Researcher: The target is a DUF4926 domain-containing protein from Myxococcota.

Target sequence: MTQSRFPIGVWGVVERQEPGASAIERIRIDTTNPAGFVIITKEPKGTFDVWVETEEEVLEFLGTLDVRWEP

Starting minibinder: QHLYYHIAGFLLRLVKRSGGKPKIVKWRHPDDPNIPPLTLIVWPDPNDPNRFILRVRNERTGKTGQFSFDLYDPDAVEKIAEAIERFVAAN

The predicted pose of the binder on its target:
Amino acid sequence: MTQSRFPIGVWGVVERQEPGASAIERIRIDTTNPAGFVIITKEPKGTFDVWVETEEEVLEFLGTLDVRWEP
Amino acid sequence: QHLYYHIAGFLLRLVKRSGGKPKIVKWRHPDDPNIPPLTLIVWPDPNDPNRFILRVRNERTGKTGQFSFDLYDPDAVEKIAEAIERFVAAN
Repeated sequence: MTQSRFPIGVWGVVERQEPGASAIERIRIDTTNPAGFVIITKEPKGTFDVWVETEEEVLEFLGTLDVRWEP
Repeated sequence: QHLYYHIAGFLLRLVKRSGGKPKIVKWRHPDDPNIPPLTLIVWPDPNDPNRFILRVRNERTGKTGQFSFDLYDPDAVEKIAEAIERFVAAN
């Protein structure tokens, strides 16, 4: 049982998103050592990685999206 | 599309949800090592609630720049991407 408010290492399909710069199709969140998270997005133009320091930043970003996490 | 379009869109989405604290973001191009890694810090402009401030550090050179953008400008993402590109090209 995870303690994260979102799954780690799991791809999700973006079903809806707030208007923005890019059409994000899929998203995955990984943790990093010693701390932090990588947000990985798949978009029509490629795959992108962005590192953020805290869970709150991940949640703030995910709040702009409606994600269906795949098992 | 503009090289920095993705990170610009990410920053705009993040800051719109922000509670006012500076947010530290690190980015590098997944495939091209000639594109320098960046550290980006965003926070609301304390003098204008409709704007945010972006500080960029080119991690290859150690140089920094600082910019301000309108959160609600329909061209905000393009302007952010252009500012980063010009900064990296010059610094």

All structures and effects on binding here are computed predictions, not laboratory measurements.

Is the binder's L14P, K26P variant predicted to enhance binding?

Modeller: No, predicted binding falls, and no reliable complex emerges. Binder L14 rests against target E57, while K26 pairs its backbone with target W51. Proline lacks a backbone NH, so it could disrupt both the helix at 14 and the strand pairing at 26.

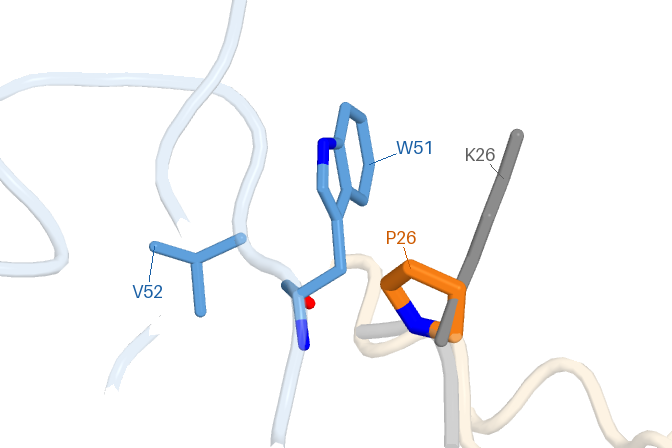
K26P overlaid on the earlier pose near target W51 and V52, with the old side chain gray, the new one orange and target residues blue. Dashes in these pictures mark polar contacts in a single prediction; the text goes by what most predictions agree on, which may be fewer bonds.

Researcher: Will F10N with R13Y let the binder engage the target more strongly?

Modeller: No, less strongly in the model, with no trustworthy placement. F10 lies against the target's hydrophobic I39, V50, V52 and F61, which probably suit asparagine poorly. Tyrosine may also forfeit R13's hydrogen bonds to target Q17, S22 and T64.

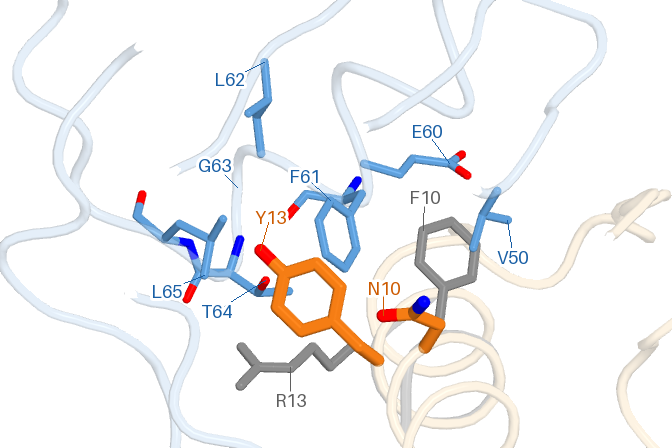
R13Y and F10N overlaid on the earlier pose near target V50, E60, F61 and T64.

Researcher: Is binding preserved, improved or reduced following F10Q and K26E?

Modeller: Reduced, by prediction, and the pose is again uncertain. Glutamine offers that greasy patch another polar group. Glutamate could keep the backbone bond to target W51, so I suspect position 10, though neither mutation is isolated.

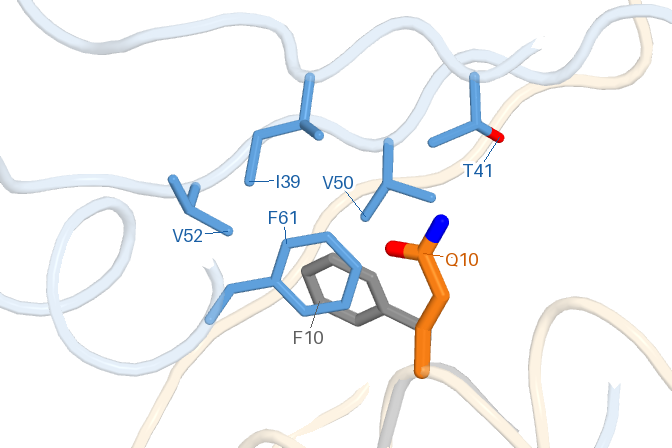
F10Q overlaid on the earlier pose among target I39, V50, V52 and F61.

Researcher: How would you tag G19R with H29N: better, worse or tie?

Modeller: Far better in predicted binding, so this design becomes the incumbent. N29 touches target F48, where H29 had no stable contact. Nearby, W27 also reaches F48 and R28 pairs its backbone with target D49, plausibly extending the strand pairing. Loop residue G19 only grazed target E60 and R19 holds no lasting contact, so any contribution there is unexplained.

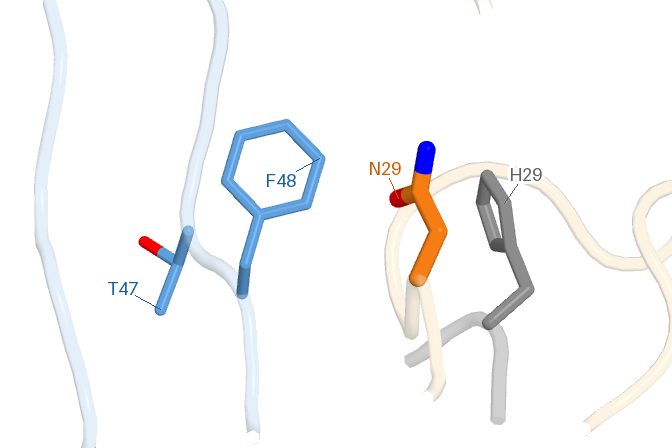
H29N beside target T47 and F48.

Researcher: Do R13N and I24N reduce the binder's affinity?

Modeller: No, they raise predicted affinity, and both carry forward. Position 13 trades its contacts with target Q17, S22, F61 and T64 for packing against E60, while strand position 24 stays peripheral. Binder R17 gains a salt bridge to E60, L3 meets target F48, and F10 leaves I39 and reaches E60. The helix seems to resettle, which may matter more than either side chain.

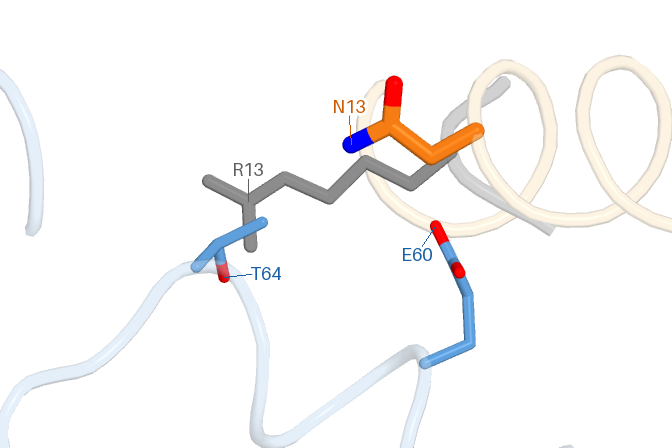
R13N near target E60 and T64, with the old binder overlaid on the new pose.

Researcher: Does the N13R, P30N variant enhance binding?

Modeller: Yes, it enhances modelled binding and becomes the incumbent. The restored arginine now forms a salt bridge with target E60 and touches T64. In the loop, P30 only packed against target T47, F48 and D49; N30 makes a backbone hydrogen bond with T47 and also bonds to D49. Freeing a backbone NH may help, but the credit cannot be divided.

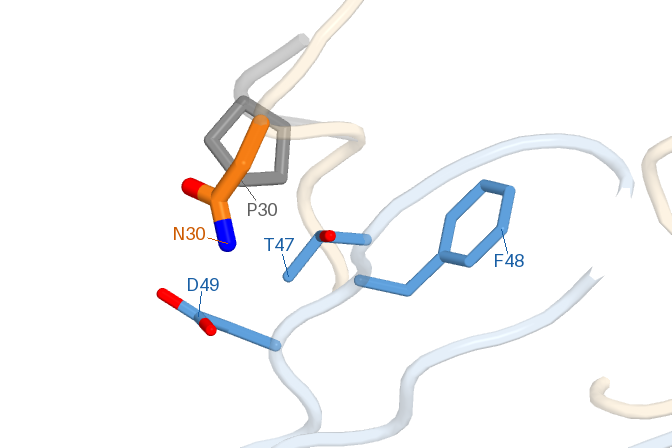
P30N beside target T47, F48 and D49.

Researcher: Will I7V and L14I make it engage more strongly?

Modeller: No, about as strongly in the prediction, so the incumbent stays. The shorter V7 loses target V50, and I14 keeps E60 but loses E57, which F10 now touches. These helix contacts apparently tolerate modest reshaping.

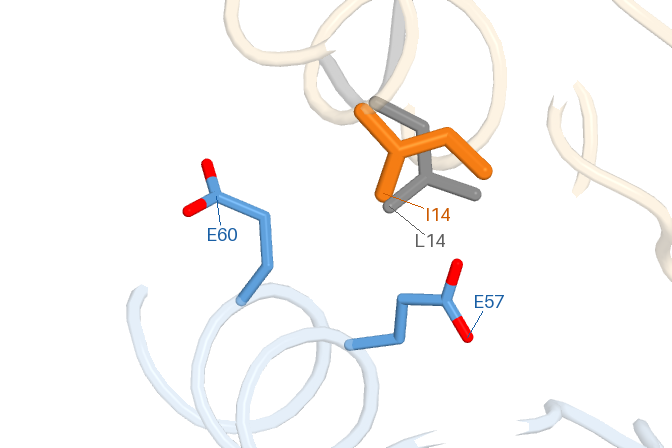
L14I near target E57 and E60.

Researcher: What happens to binding following H6I and R28F?

Modeller: It is predicted to be preserved, and neither is kept. I6 retains histidine's packing against target I24 and F61 and adds S22. F28 gives up the salt bridge to target D49 but keeps the backbone bond, which may be the more important part.

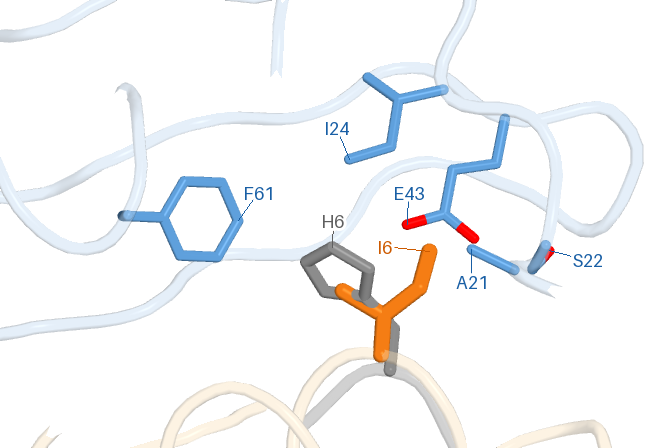
H6I near target S22, I24, E43 and F61.

Researcher: Better, worse or tie for H6R, N29H and N30L?

Modeller: Better, as computed, giving a new incumbent. R6 still packs against target I24 and F61, and adds hydrogen bonds to S22 and a salt bridge to E43. Arginine's long stem and charged tip seem suited to this mixed site. H29 keeps target F48 and bonds to the K45 backbone. L30 keeps the T47 backbone pairing and swaps the D49 hydrogen bond for packing against F48 and D49. Any of them could contribute.

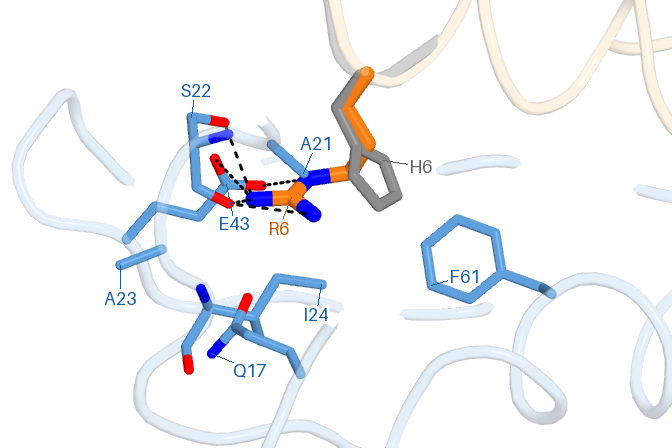
H6R among target S22, I24, E43 and F61.

Researcher: Do F10Y and R28K reduce affinity?

Modeller: No, predicted affinity holds, as does the incumbent. Y10 loses target V50 but keeps V52, E60 and F61 and hydrogen-bonds to the E57 backbone, so another aromatic ring appears acceptable. K28 stays paired with target D49 without the salt bridge.

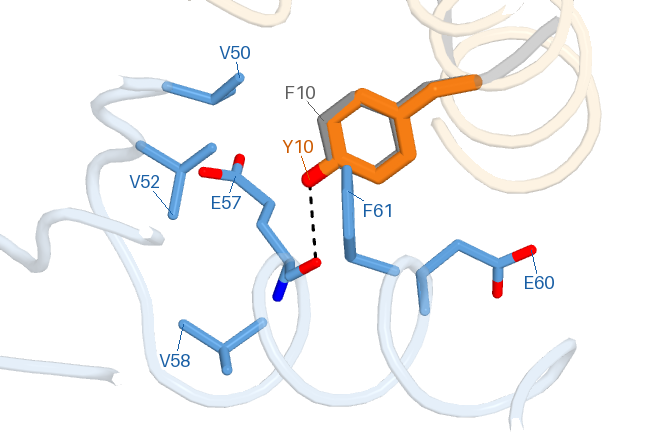
F10Y near target V50, V52, E57, E60 and F61.

Researcher: Does the R17Q, L30I variant enhance binding?

Modeller: No, modelled binding is essentially unaltered, so neither stays. Q17 loses the salt bridge to target E60, perhaps tolerable because binder R13 supplies one. I30 reproduces leucine's contacts with target T47, F48 and D49.

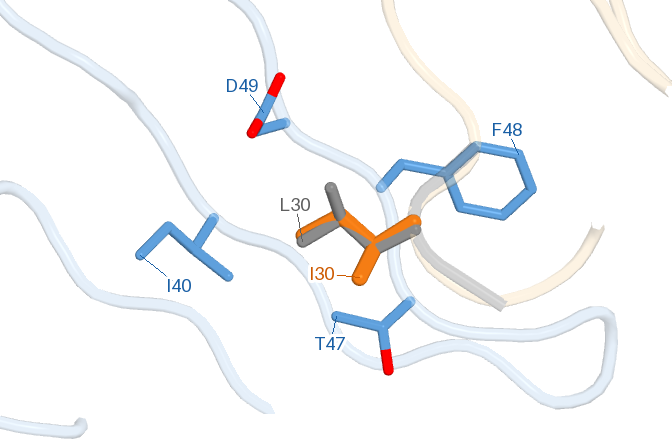
L30I beside target T47, F48 and D49.

Researcher: Will K26R and W27L strengthen engagement?

Modeller: No, it is expected to be about as strong, and the incumbent remains. R26 pairs and packs with target W51 as lysine does. L27 only brushes F48, where tryptophan packed, suggesting the large ring is optional.

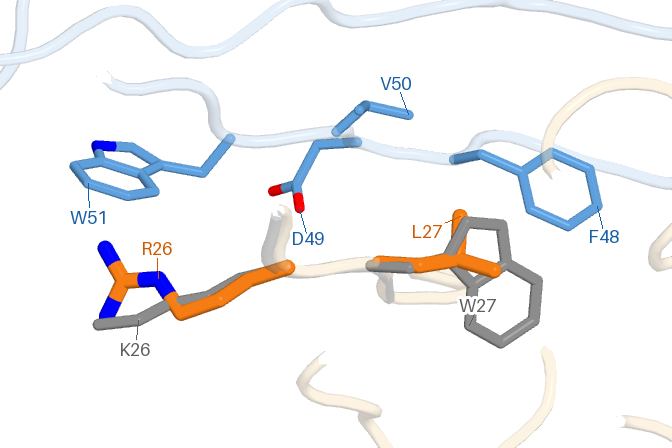
K26R and W27L along target F48 to W51.

Researcher: Is binding preserved, improved or reduced following H2L and R28D?

Modeller: Preserved in the model, with neither adopted. Position 2 only skims target K45 either way. D28 loses the packing and salt bridge with target D49, yet the backbone bond survives. Tolerating a charge reversal suggests this position works mainly through its backbone.

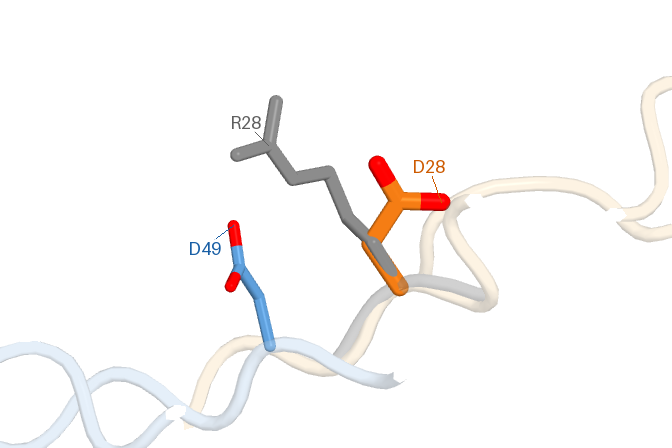
R28D opposite target D49.

Researcher: Which tag fits F10V, R17Y and K26Y?

Modeller: Worse, by prediction, so they are dropped. V10 keeps only target F61, losing V50, V52 and E60. Y17 replaces the E60 salt bridge with packing, and Y26 keeps its backbone bond to target W51 but no longer packs there. Valine is probably too small despite being hydrophobic, though all three could cost something.

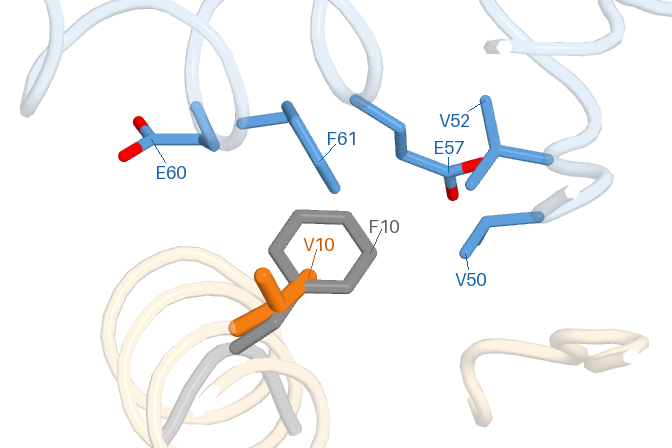
F10V near target V50, V52, E60 and F61.

Researcher: Do R6D, R13F and R17D reduce affinity?

Modeller: Yes, they reduce predicted affinity, and the incumbent stands. D6 keeps a hydrogen bond to target S22 but loses I24 and F61 and puts negative charge beside E43. D17 sits near the like-charged E56 and E60, and F13 touches E60 without a salt bridge. Exchanging attraction for repulsion along the helix is a likely cause.

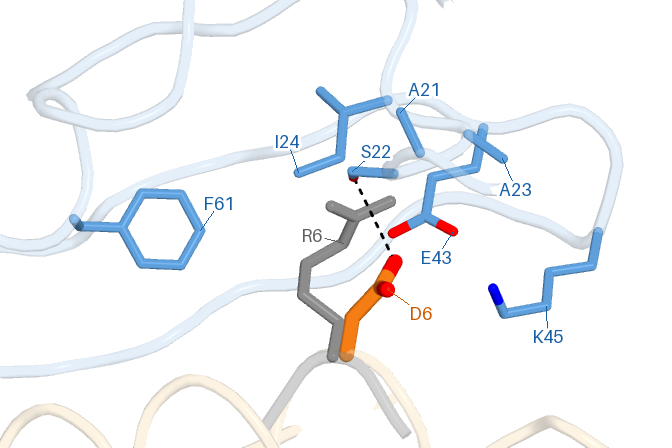
R6D near target S22, I24, E43 and F61.

Researcher: Does the F10A, V25N variant enhance binding?

Modeller: No, predicted binding drops sharply, with no dependable pose, and both are discarded. Alanine cannot span target V50, V52 and F61 as phenylalanine does. V25 hardly contacts the target, but asparagine could destabilise the binder's strand.

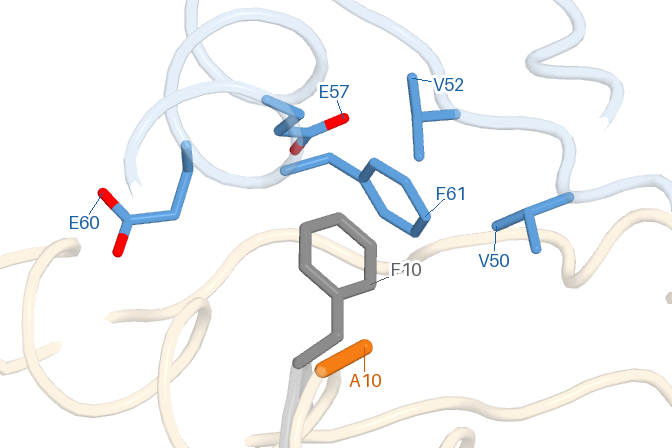
F10A overlaid on the earlier pose near target V50, V52 and F61.

Researcher: Will W27Y and Q66E let it engage more strongly?

Modeller: No, about as strongly in the model, so nothing carries forward. Y27 keeps target F48 and adds V50, apparently an adequate aromatic substitute. Position 66, on another binder strand, has no persistent target contact with either residue.

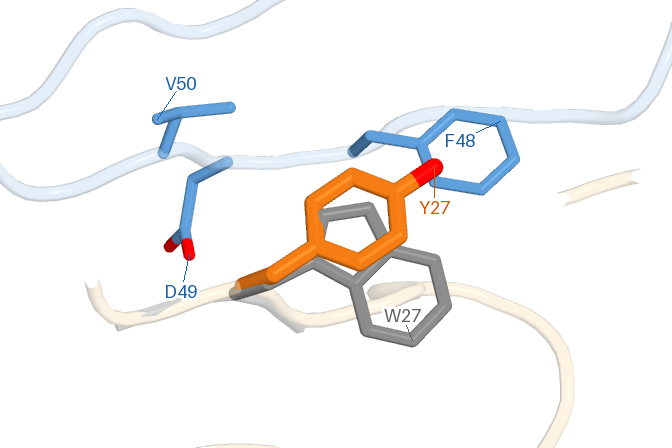
W27Y beside target F48, D49 and V50.

Researcher: How does binding fare following L3Y and V25I?

Modeller: It is predicted to be preserved, leaving the incumbent in place. Y3 keeps target F48 and adds K45. The longer I25 reaches target V52, but F10 loses V50, so the extra bulk may merely redistribute packing.

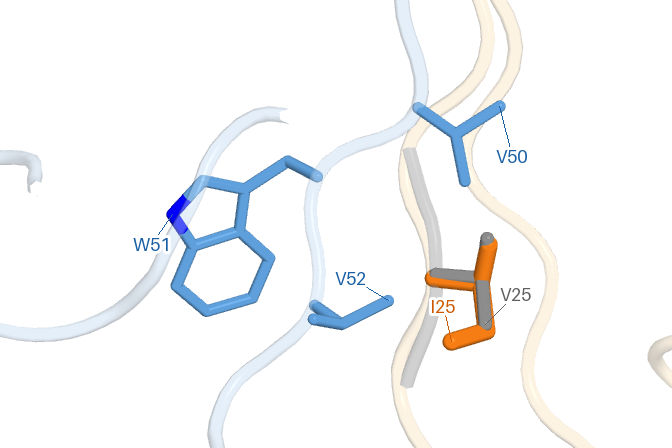
V25I beside target V50, W51 and V52.

Researcher: Better, worse or tie for N24Q and K26R?

Modeller: A predicted tie, so the incumbent stays. Q24, like asparagine, only skirts target W51, V52 and E53, and R26 keeps lysine's pairing and packing with W51. Both conserve the chemistry and the contacts.

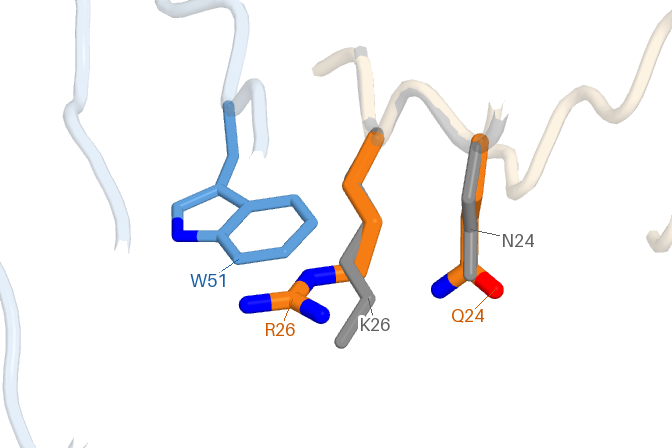
K26R and N24Q near target W51.

Researcher: Which design is best overall?

Modeller: The one made by H6R, N29H and N30L. Its predicted binding is far better than the start's, with a confidently modelled interface. Since positions 13 and 29 reverted, its net mutations are H6R, G19R, I24N and P30L.

Final sequence: QHLYYRIAGFLLRLVKRSRGKPKNVKWRHLDDPNIPPLTLIVWPDPNDPNRFILRVRNERTGKTGQFSFDLYDPDAVEKIAEAIERFVAAN

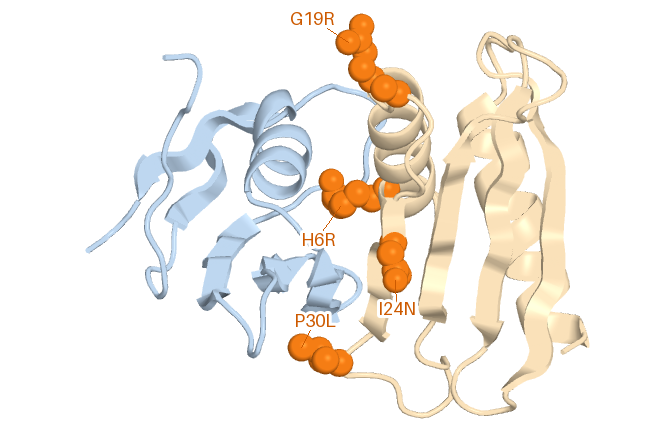
The final complex, with the target pale blue, the binder pale orange and side chains differing from the start as orange spheres.

Researcher: What does this target want from a binder?

Modeller: The predictions favor a helix and a strand working together. On the helix, keep an aromatic ring at binder position 10 against target V52 and F61. Every design with a small or amide side chain there fares worse, though always alongside other mutations. They also favor arginine at 6, by target S22 and E43, and positive charge facing E60 from 13 and 17, although glutamine is tolerated at 17. Positions 7 and 14 accept similar aliphatic residues.

On the strand and following loop, they favor backbone pairing of binder 26, 28 and 30 with target W51, D49 and T47. Lysine or arginine suits 26, leucine or isoleucine suits 30, and 28 accepts widely differing side chains, while binder 3, 27 and 29 cover target F48. Avoid proline in the helix or pairing strand, losing the ring at 10, and acidic helix residues facing target E43 or E60.